A binder for this site on a methyltransferase domain-containing protein from Chloroflexota had to accommodate a chemically mixed surface. An exposed strand offered backbone hydrogen bonds, but its side chains alternated between aliphatic and positively charged, and the neighbouring helix set acidic residues beside small nonpolar ones. The problem was to cover the nonpolar parts without stranding a charge. All structures and binding outcomes described here were predicted by computer, and none was measured.

The target sequence was: MPEAFPSSRVIRIGEDDGRAVLLVDGVVQSISPEDGLAYGGYWAAMLPDEPPRQALILGLGGGTLARLLQARWGALRIVGVDDDDGLLEIARGAGWLPSLGLEVVVGDAFVYVESCRERFDYIAVDLFRGERMPGRVLGKPFLRRLRALVEPHGRVVINLFRDRRQVDRINRIAAFFDIRDQVLVGGNVIVHARRRG

The starting binder was: YNFEITIGPPGDESASREELVRFLDTFDPEDRQILIDFLDRMFNSGREPEQFIIRNEVTGETVPYVLPPQPGVDLFPDLDR

Folding the sequences together gives this model.
Amino acid sequence: MPEAFPSSRVIRIGEDDGRAVLLVDGVVQSISPEDGLAYGGYWAAMLPDEPPRQALILGLGGGTLARLLQARWGALRIVGVDDDDGLLEIARGAGWLPSLGLEVVVGDAFVYVESCRERFDYIAVDLFRGERMPGRVLGKPFLRRLRALVEPHGRVVINLFRDRRQVDRINRIAAFFDIRDQVLVGGNVIVHARRRG
Amino acid sequence: YNFEITIGPPGDESASREELVRFLDTFDPEDRQILIDFLDRMFNSGREPEQFIIRNEVTGETVPYVLPPQPGVDLFPDLDR
């Protein structure tokens, strides 16, 4: 029966290729802390090529990207935004969220970027949940705010669908940023971009 | 880990608090603590009512529980926080 308003979701911790994974409606949202860089999937592809001083993650999930950042470069300040507080509490209770250096903000990423007064030298956009990605991720208002929040020469990394609309999506990002790399990982395209000046 | 949580609109079914506590005792201690912490925080978050269906993947047993938006009420008063 289709839900006319808030639909249910199923959260569990399962196993994929010998690793514990956090699943929402059967779709992997995070990988266990034991994975390190060797099993990072698309999260490893989202890492910057230089150590950030202050990172923003829009779509924190179960914390995989945050853990990979800290595993690679040690202590750094990370702000992680996610609107699914149930998912975050399961991840925290299971010990999957970094305990130091991570500030967790429960809220809507599109609202957060409008009110945020800080700047970051690395911004990751991972608002891709299951097979859903909000169209607003590629909207001019959101991309303009990302440009304002990233420091000069800072990096923005965006997780996108890999499908027939990929070129159009990348062109929308290119209107606001210099595209530096496109990493194909499974059904995703990880776009690395830099602020122009 | 051997649990599953379905979160959705409040249904007609809800176990009592006592039934929930007894059900949580059927889990391995690590899983039990995760579930208790989860429910305690969700209960105290001031959320709209939701139904949580918790499944023990070892036994196959499920328990539905509806959390009301009543911040400040301690669902697990004996919990060592």

In the starting model, the binder's first strand paired with the target's strand, with Ile5 and Ile7 making backbone hydrogen bonds to target Ile11 and Arg9, respectively. The binder's second helix lay against the target's helical segment from Asp85 to Ala94. Each design made one replacement in the incumbent, the best binder up to that point.

The model suggested that replacing Phe38 with Glu left affinity for the target far lower than before. In the binder's second helix, the phenyl ring had rested on target Gly86 and Ile90, whereas the variant could not be placed on the target with confidence. A carboxylate is costly to strip of water, and this nonpolar surface presumably offered it no compensation. The starting binder remained the incumbent.

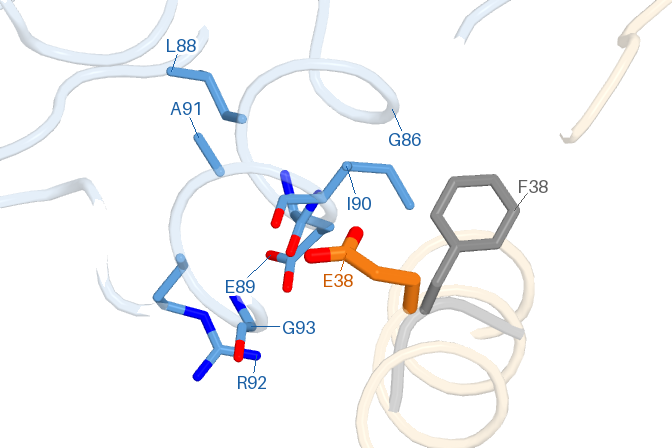
Phe38 to Glu, laid onto the earlier pose near target Gly86, Glu89, Ile90 and Gly93, with the old side chain gray, the new one orange and target residues blue. These views use one predicted model apiece and draw its polar contacts as dashes; the description keeps to bonds found in a majority of the models.

The Glu50 to Leu variant was predicted to bind more strongly than the incumbent. The glutamate, in a binder loop, had made no consistent contact, but leucine settled against target Phe5. The pose shifted, giving binder Tyr1 new contacts with target Arg12, Gly14 and Leu23, while a few others lapsed, including that of binder Ile5 with target Ile90. Covering an aromatic ring with an aliphatic side chain was a plausible source of the gain, and Leu50 was carried forward.

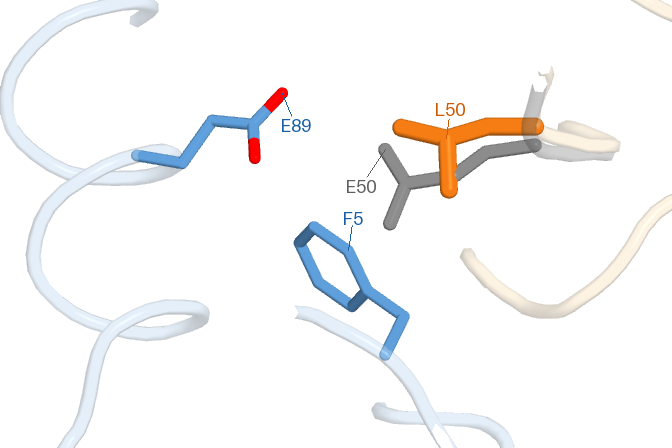
Glu50 to Leu beside target Phe5 and Glu89, with the old binder laid onto the new pose.

With Met42 changed to Arg, the binder was a far weaker predicted hit than the incumbent. The methionine, in the second helix, had lain against target Glu89 and Gly93; with arginine, no reliable binding mode emerged. Although Glu89 might have seemed a natural salt-bridge partner, the position apparently needed a nonpolar chain that could fit closely against the target helix. Met42 was retained.

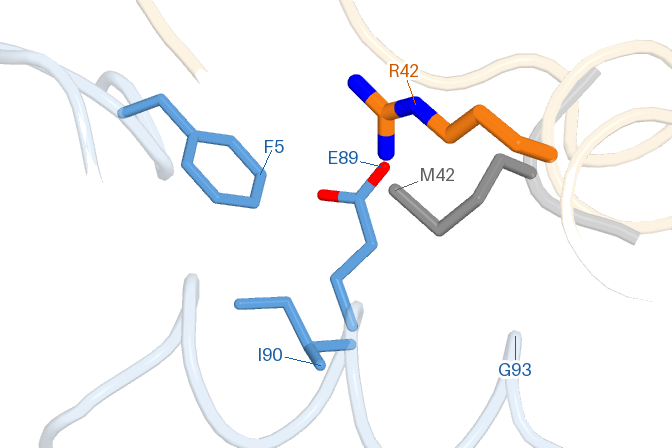
Met42 to Arg, laid onto the earlier pose among target Phe5, Glu89, Ile90 and Gly93.

Replacing Thr6 with Asn would probably compromise binding severely. The threonine, in the binder's first strand, had only grazed target Ser8, Arg9 and Val10, yet the variant had no dependable pose. Such light contacts did not explain the loss. Beta-branched threonine favors an extended backbone much more than asparagine does, so the replacement may have unsettled the pairing strand, and it was discarded.

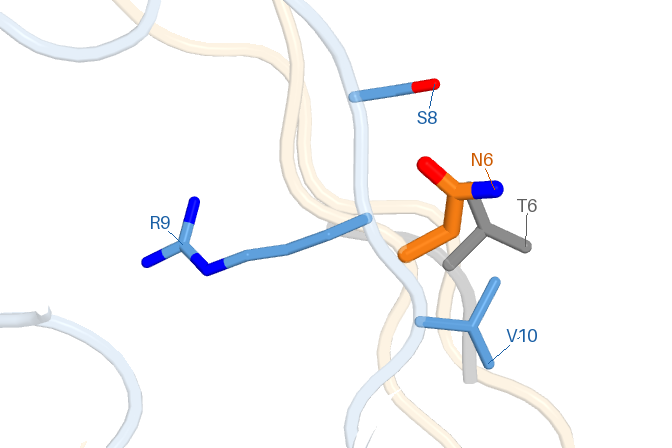
Thr6 to Asn beside target Ser8, Arg9 and Val10.

The model indicated that Ile34 to Phe raised affinity above that of the incumbent. From the second helix, isoleucine had reached only target Ile13, while phenylalanine touched both Ile13 and Ala94. The larger ring appeared to bridge nonpolar surfaces on the target's strand and helix. Binder Pro9 also gained a contact with target Pro6, although Tyr1 lost its three recently acquired contacts. Phe34 joined Leu50 in the new incumbent.

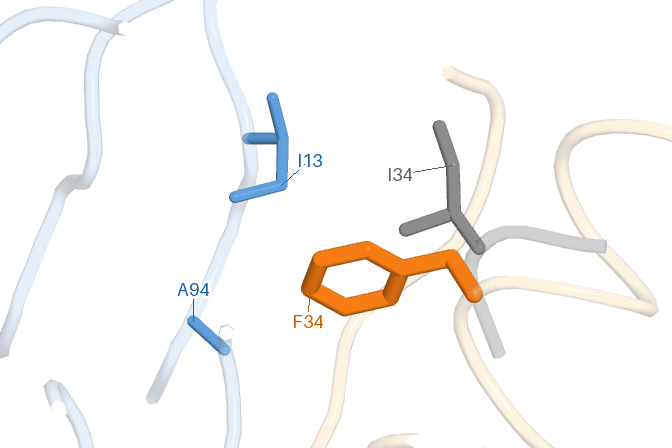
Ile34 to Phe with target Ile13 and Ala94.

It seemed from the prediction that the Gln33 to Arg variant bound about as strongly as the incumbent. Although adjacent to Phe34 in the binder's helix, neither side chain engaged the target consistently, so the added charge probably stayed in solvent. Gln33 was kept.

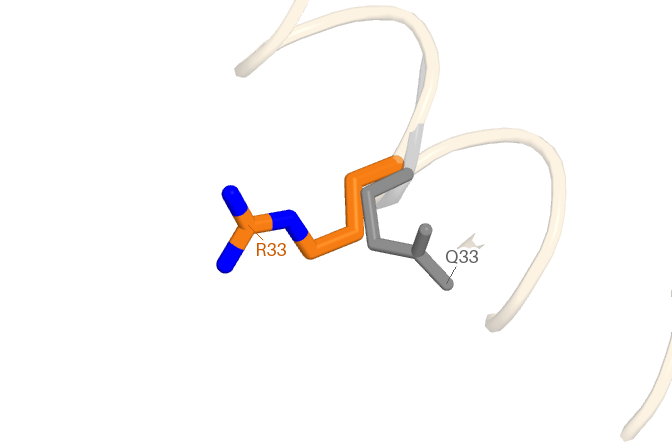
Gln33 to Arg, with no target residue close enough to be drawn.

The binder carrying Arg41 to Trp was computed to be a much weaker hit than the incumbent. This arginine of the second helix had lain against target Gly93 and hydrogen-bonded to its backbone. Tryptophan merely brushed target Trp96 in a shifted pose, and binder Ile5, Phe38 and Met42 lost contact with target Ile11, Ala94 and Glu89, respectively. The rigid indole evidently could not stand in for a slender, flexible hydrogen-bond donor, and it was not adopted.

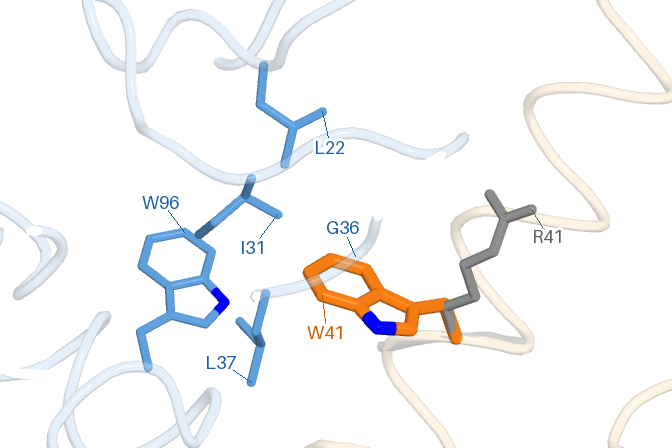
Arg41 to Trp near target Leu22, Ile31, Leu37 and Trp96, with the old binder laid onto the new pose.

Changing Tyr1 to Phe would probably leave binding essentially untouched. Either ring at the binder's N-terminus rested on target Ile13, which suggested that the hydroxyl contributed little. Binder Ile5 lost its packing against target Ile11 without evident cost, and the incumbent stood.

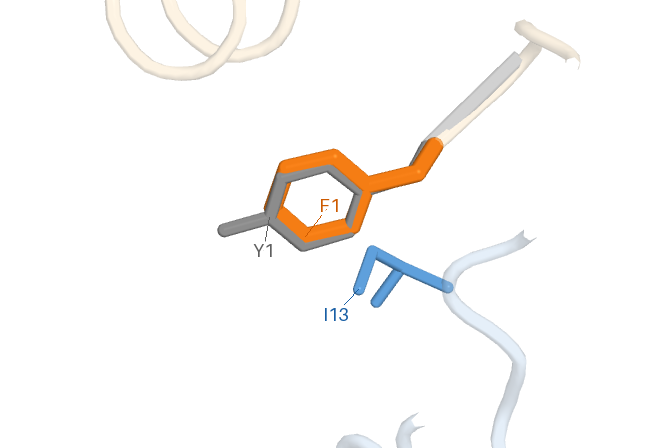
Tyr1 to Phe beside target Ile13.

According to the model, Phe38 to Leu left affinity far lower than before. In the incumbent, this helical phenylalanine covered target Ile90, Gly93 and Ala94, whereas leucine reached Glu89 and Ile90 in a shifted pose. The binder's strand gained contacts with target Arg9 and Val10 but lost others with Ile11, Arg12 and Ile13. Taken with the glutamate variant, this implied that nonpolar character alone was insufficient and that the broad, flat ring mattered. Phe38 stayed.

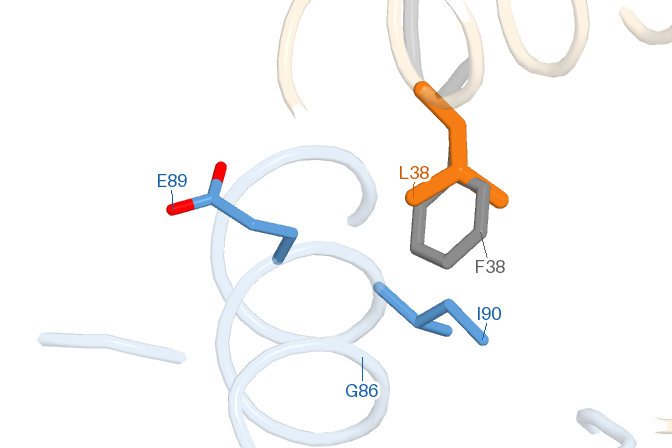
Phe38 to Leu near target Gly86, Glu89 and Ile90, with the old binder laid onto the new pose.

The Glu48 to Gln variant appeared in the model to bind about as well as the incumbent. From its binder loop, the glutamate had hydrogen-bonded to the backbone of target Ala4 and Phe5, while glutamine formed no lasting contact. Such exposed bonds compete with water and may have been worth little. The incumbent kept Glu48.

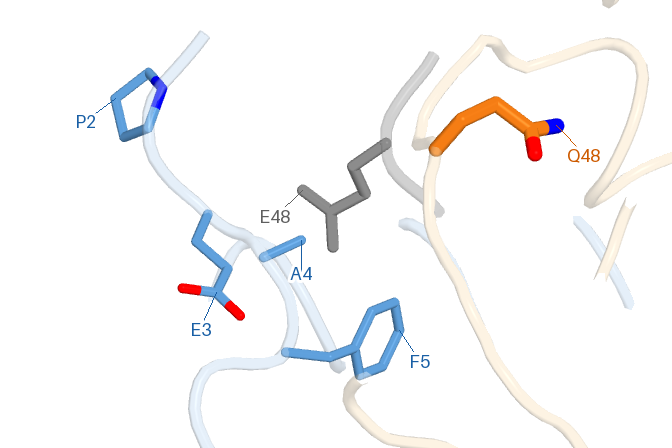
Glu48 to Gln beside target Pro2, Glu3, Ala4 and Phe5.

With Leu50 changed to Gln, the binder was a weaker predicted hit than the incumbent. The loop residue no longer covered target Phe5 and only skimmed Arg9 and Asp85. The pose shifted, trading strand contacts at target Ile11, Arg12 and Ile13 for others at Arg9, Val10 and Ile90. Since a neutral amide did not suffice, leucine's earlier advantage probably came from nonpolar packing more than from removal of a negative charge. Leu50 was retained.

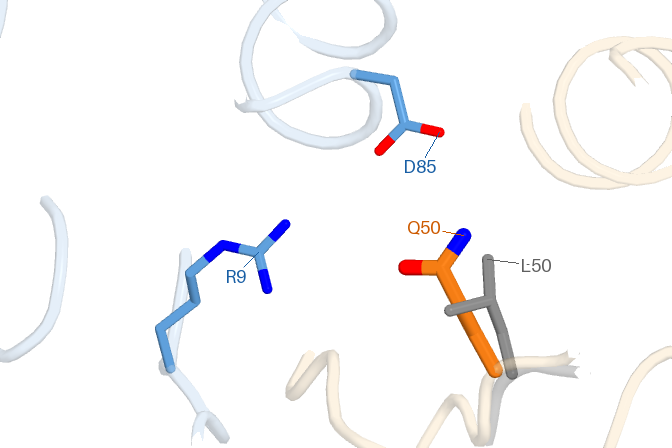
Leu50 to Gln near target Arg9 and Asp85, with the old binder laid onto the new pose.

Replacing Glu57 with Gln would be expected to leave binding much as it was. This binder loop residue had formed a salt bridge with target Arg12, which glutamine scarcely reached, and the bridge from binder Glu4 to the same arginine also disappeared. These ion pairs therefore seemed dispensable, and the incumbent was unchanged.

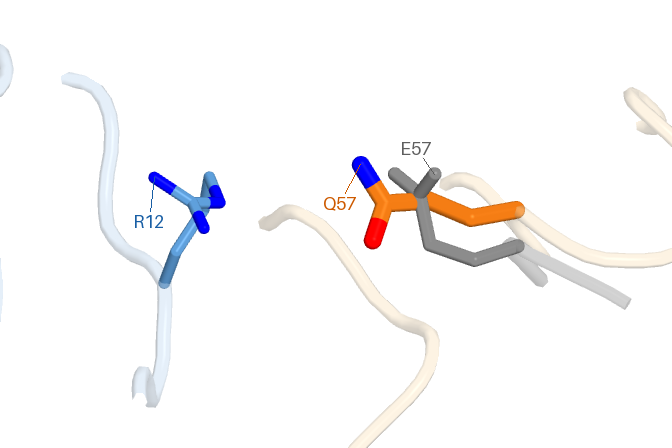
Glu57 to Gln beside target Arg12.

The model suggested that Leu50 to Arg lowered affinity. Arginine formed a salt bridge with target Glu89 but gave up the packing on Phe5, and binder Pro9 lost contact with target Pro6 and Ser7. The new ion pair apparently did not repay the lost nonpolar contacts. Leucine, which had now outperformed acidic, neutral polar and basic side chains here, stayed in place.

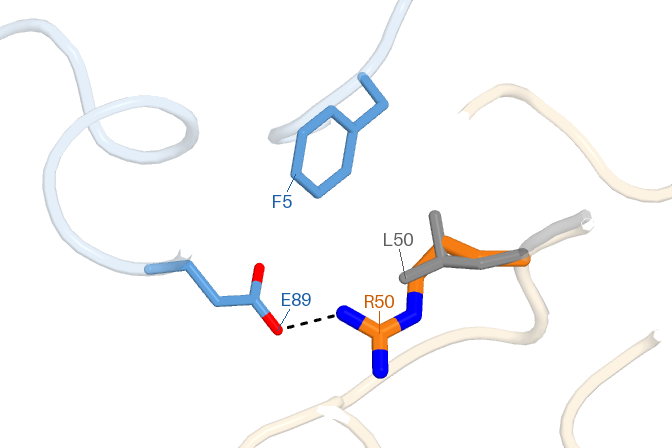
Leu50 to Arg with target Phe5 and Glu89.

The Ile7 to Val variant was predicted to bind more strongly than the incumbent. In the binder's first strand, valine preserved the backbone hydrogen bond to target Arg9 and the packing on Phe5, Ile11 and Ile90, and it added packing against Arg9. Binder Phe38 now also reached target Ile11, and Glu48 rested on target Ala4. Removing one carbon while keeping the beta branch may have let the surfaces seat more closely. Val7 was carried forward.

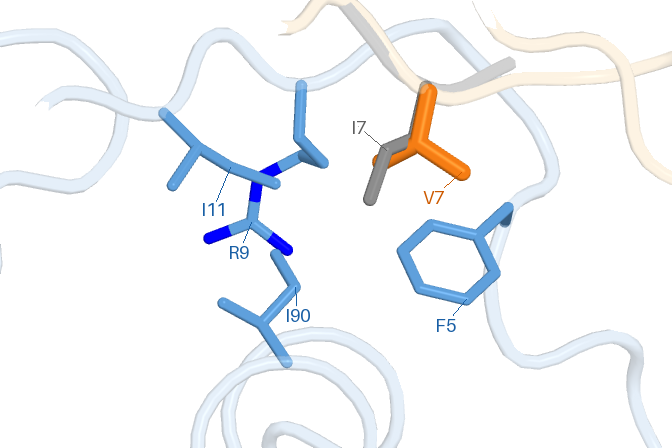
Ile7 to Val among target Phe5, Arg9, Ile11 and Ile90.

The binder with Thr62 changed to Val was a weaker hit than the incumbent in the model. Neither residue, in the binder's third strand, made steady contact with the target. Elsewhere, binder Val7 and Glu48 lost their packing on target Ile90 and Ala4, and binder Ser45 lost a hydrogen bond to target Glu89. The contacts did not reveal how the effect was transmitted, and Thr62 was kept.

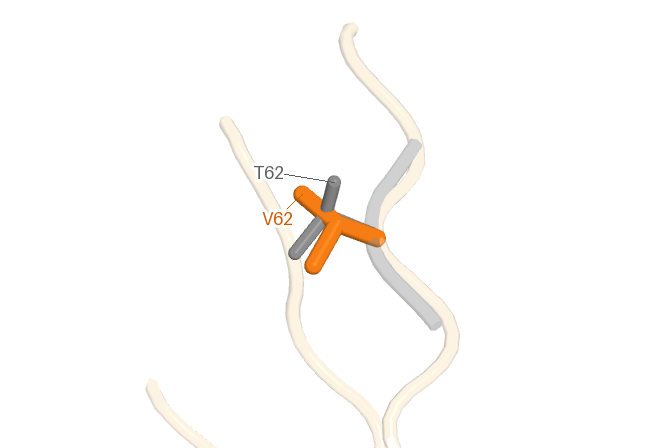
Thr62 to Val, with no target residue close enough to be drawn.

The best design overall thus combined Glu50 to Leu, Ile34 to Phe and Ile7 to Val. It had a confidently modelled interface and was predicted to bind far better than the starting binder.

Its sequence was: YNFEITVGPPGDESASREELVRFLDTFDPEDRQFLIDFLDRMFNSGREPLQFIIRNEVTGETVPYVLPPQPGVDLFPDLDR

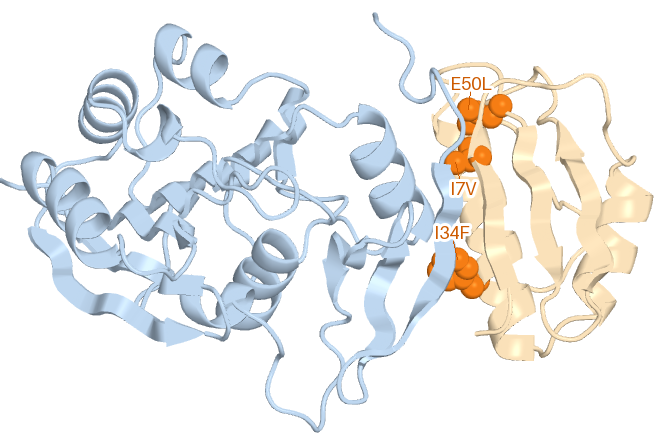
The final complex, with the target pale blue, the binder pale orange and the side chains that differ from the start shown as orange spheres.

Taken together, the predictions favored a binder strand paired with target Arg9 and Ile11 through positions 5 and 7, with strand-forming threonine at 6 and compact valine at 7. On the binder's helix, they favored phenylalanine at 34 and 38 to cover target Ile11, Ile13, Ile90, Gly93 and Ala94, methionine at 42, and arginine at 41 to bond with the backbone of target Gly93. Target Phe5 was best served by a nonpolar side chain, leucine, at binder position 50. Positions 1, 33, 48 and 57 tolerated the modest changes tried. The changes to avoid were charge at 38 or 42, a smaller aliphatic group at 38, a bulky ring at 41, asparagine at 6, valine at 62 and polar residues at 50, even one that gained a salt bridge.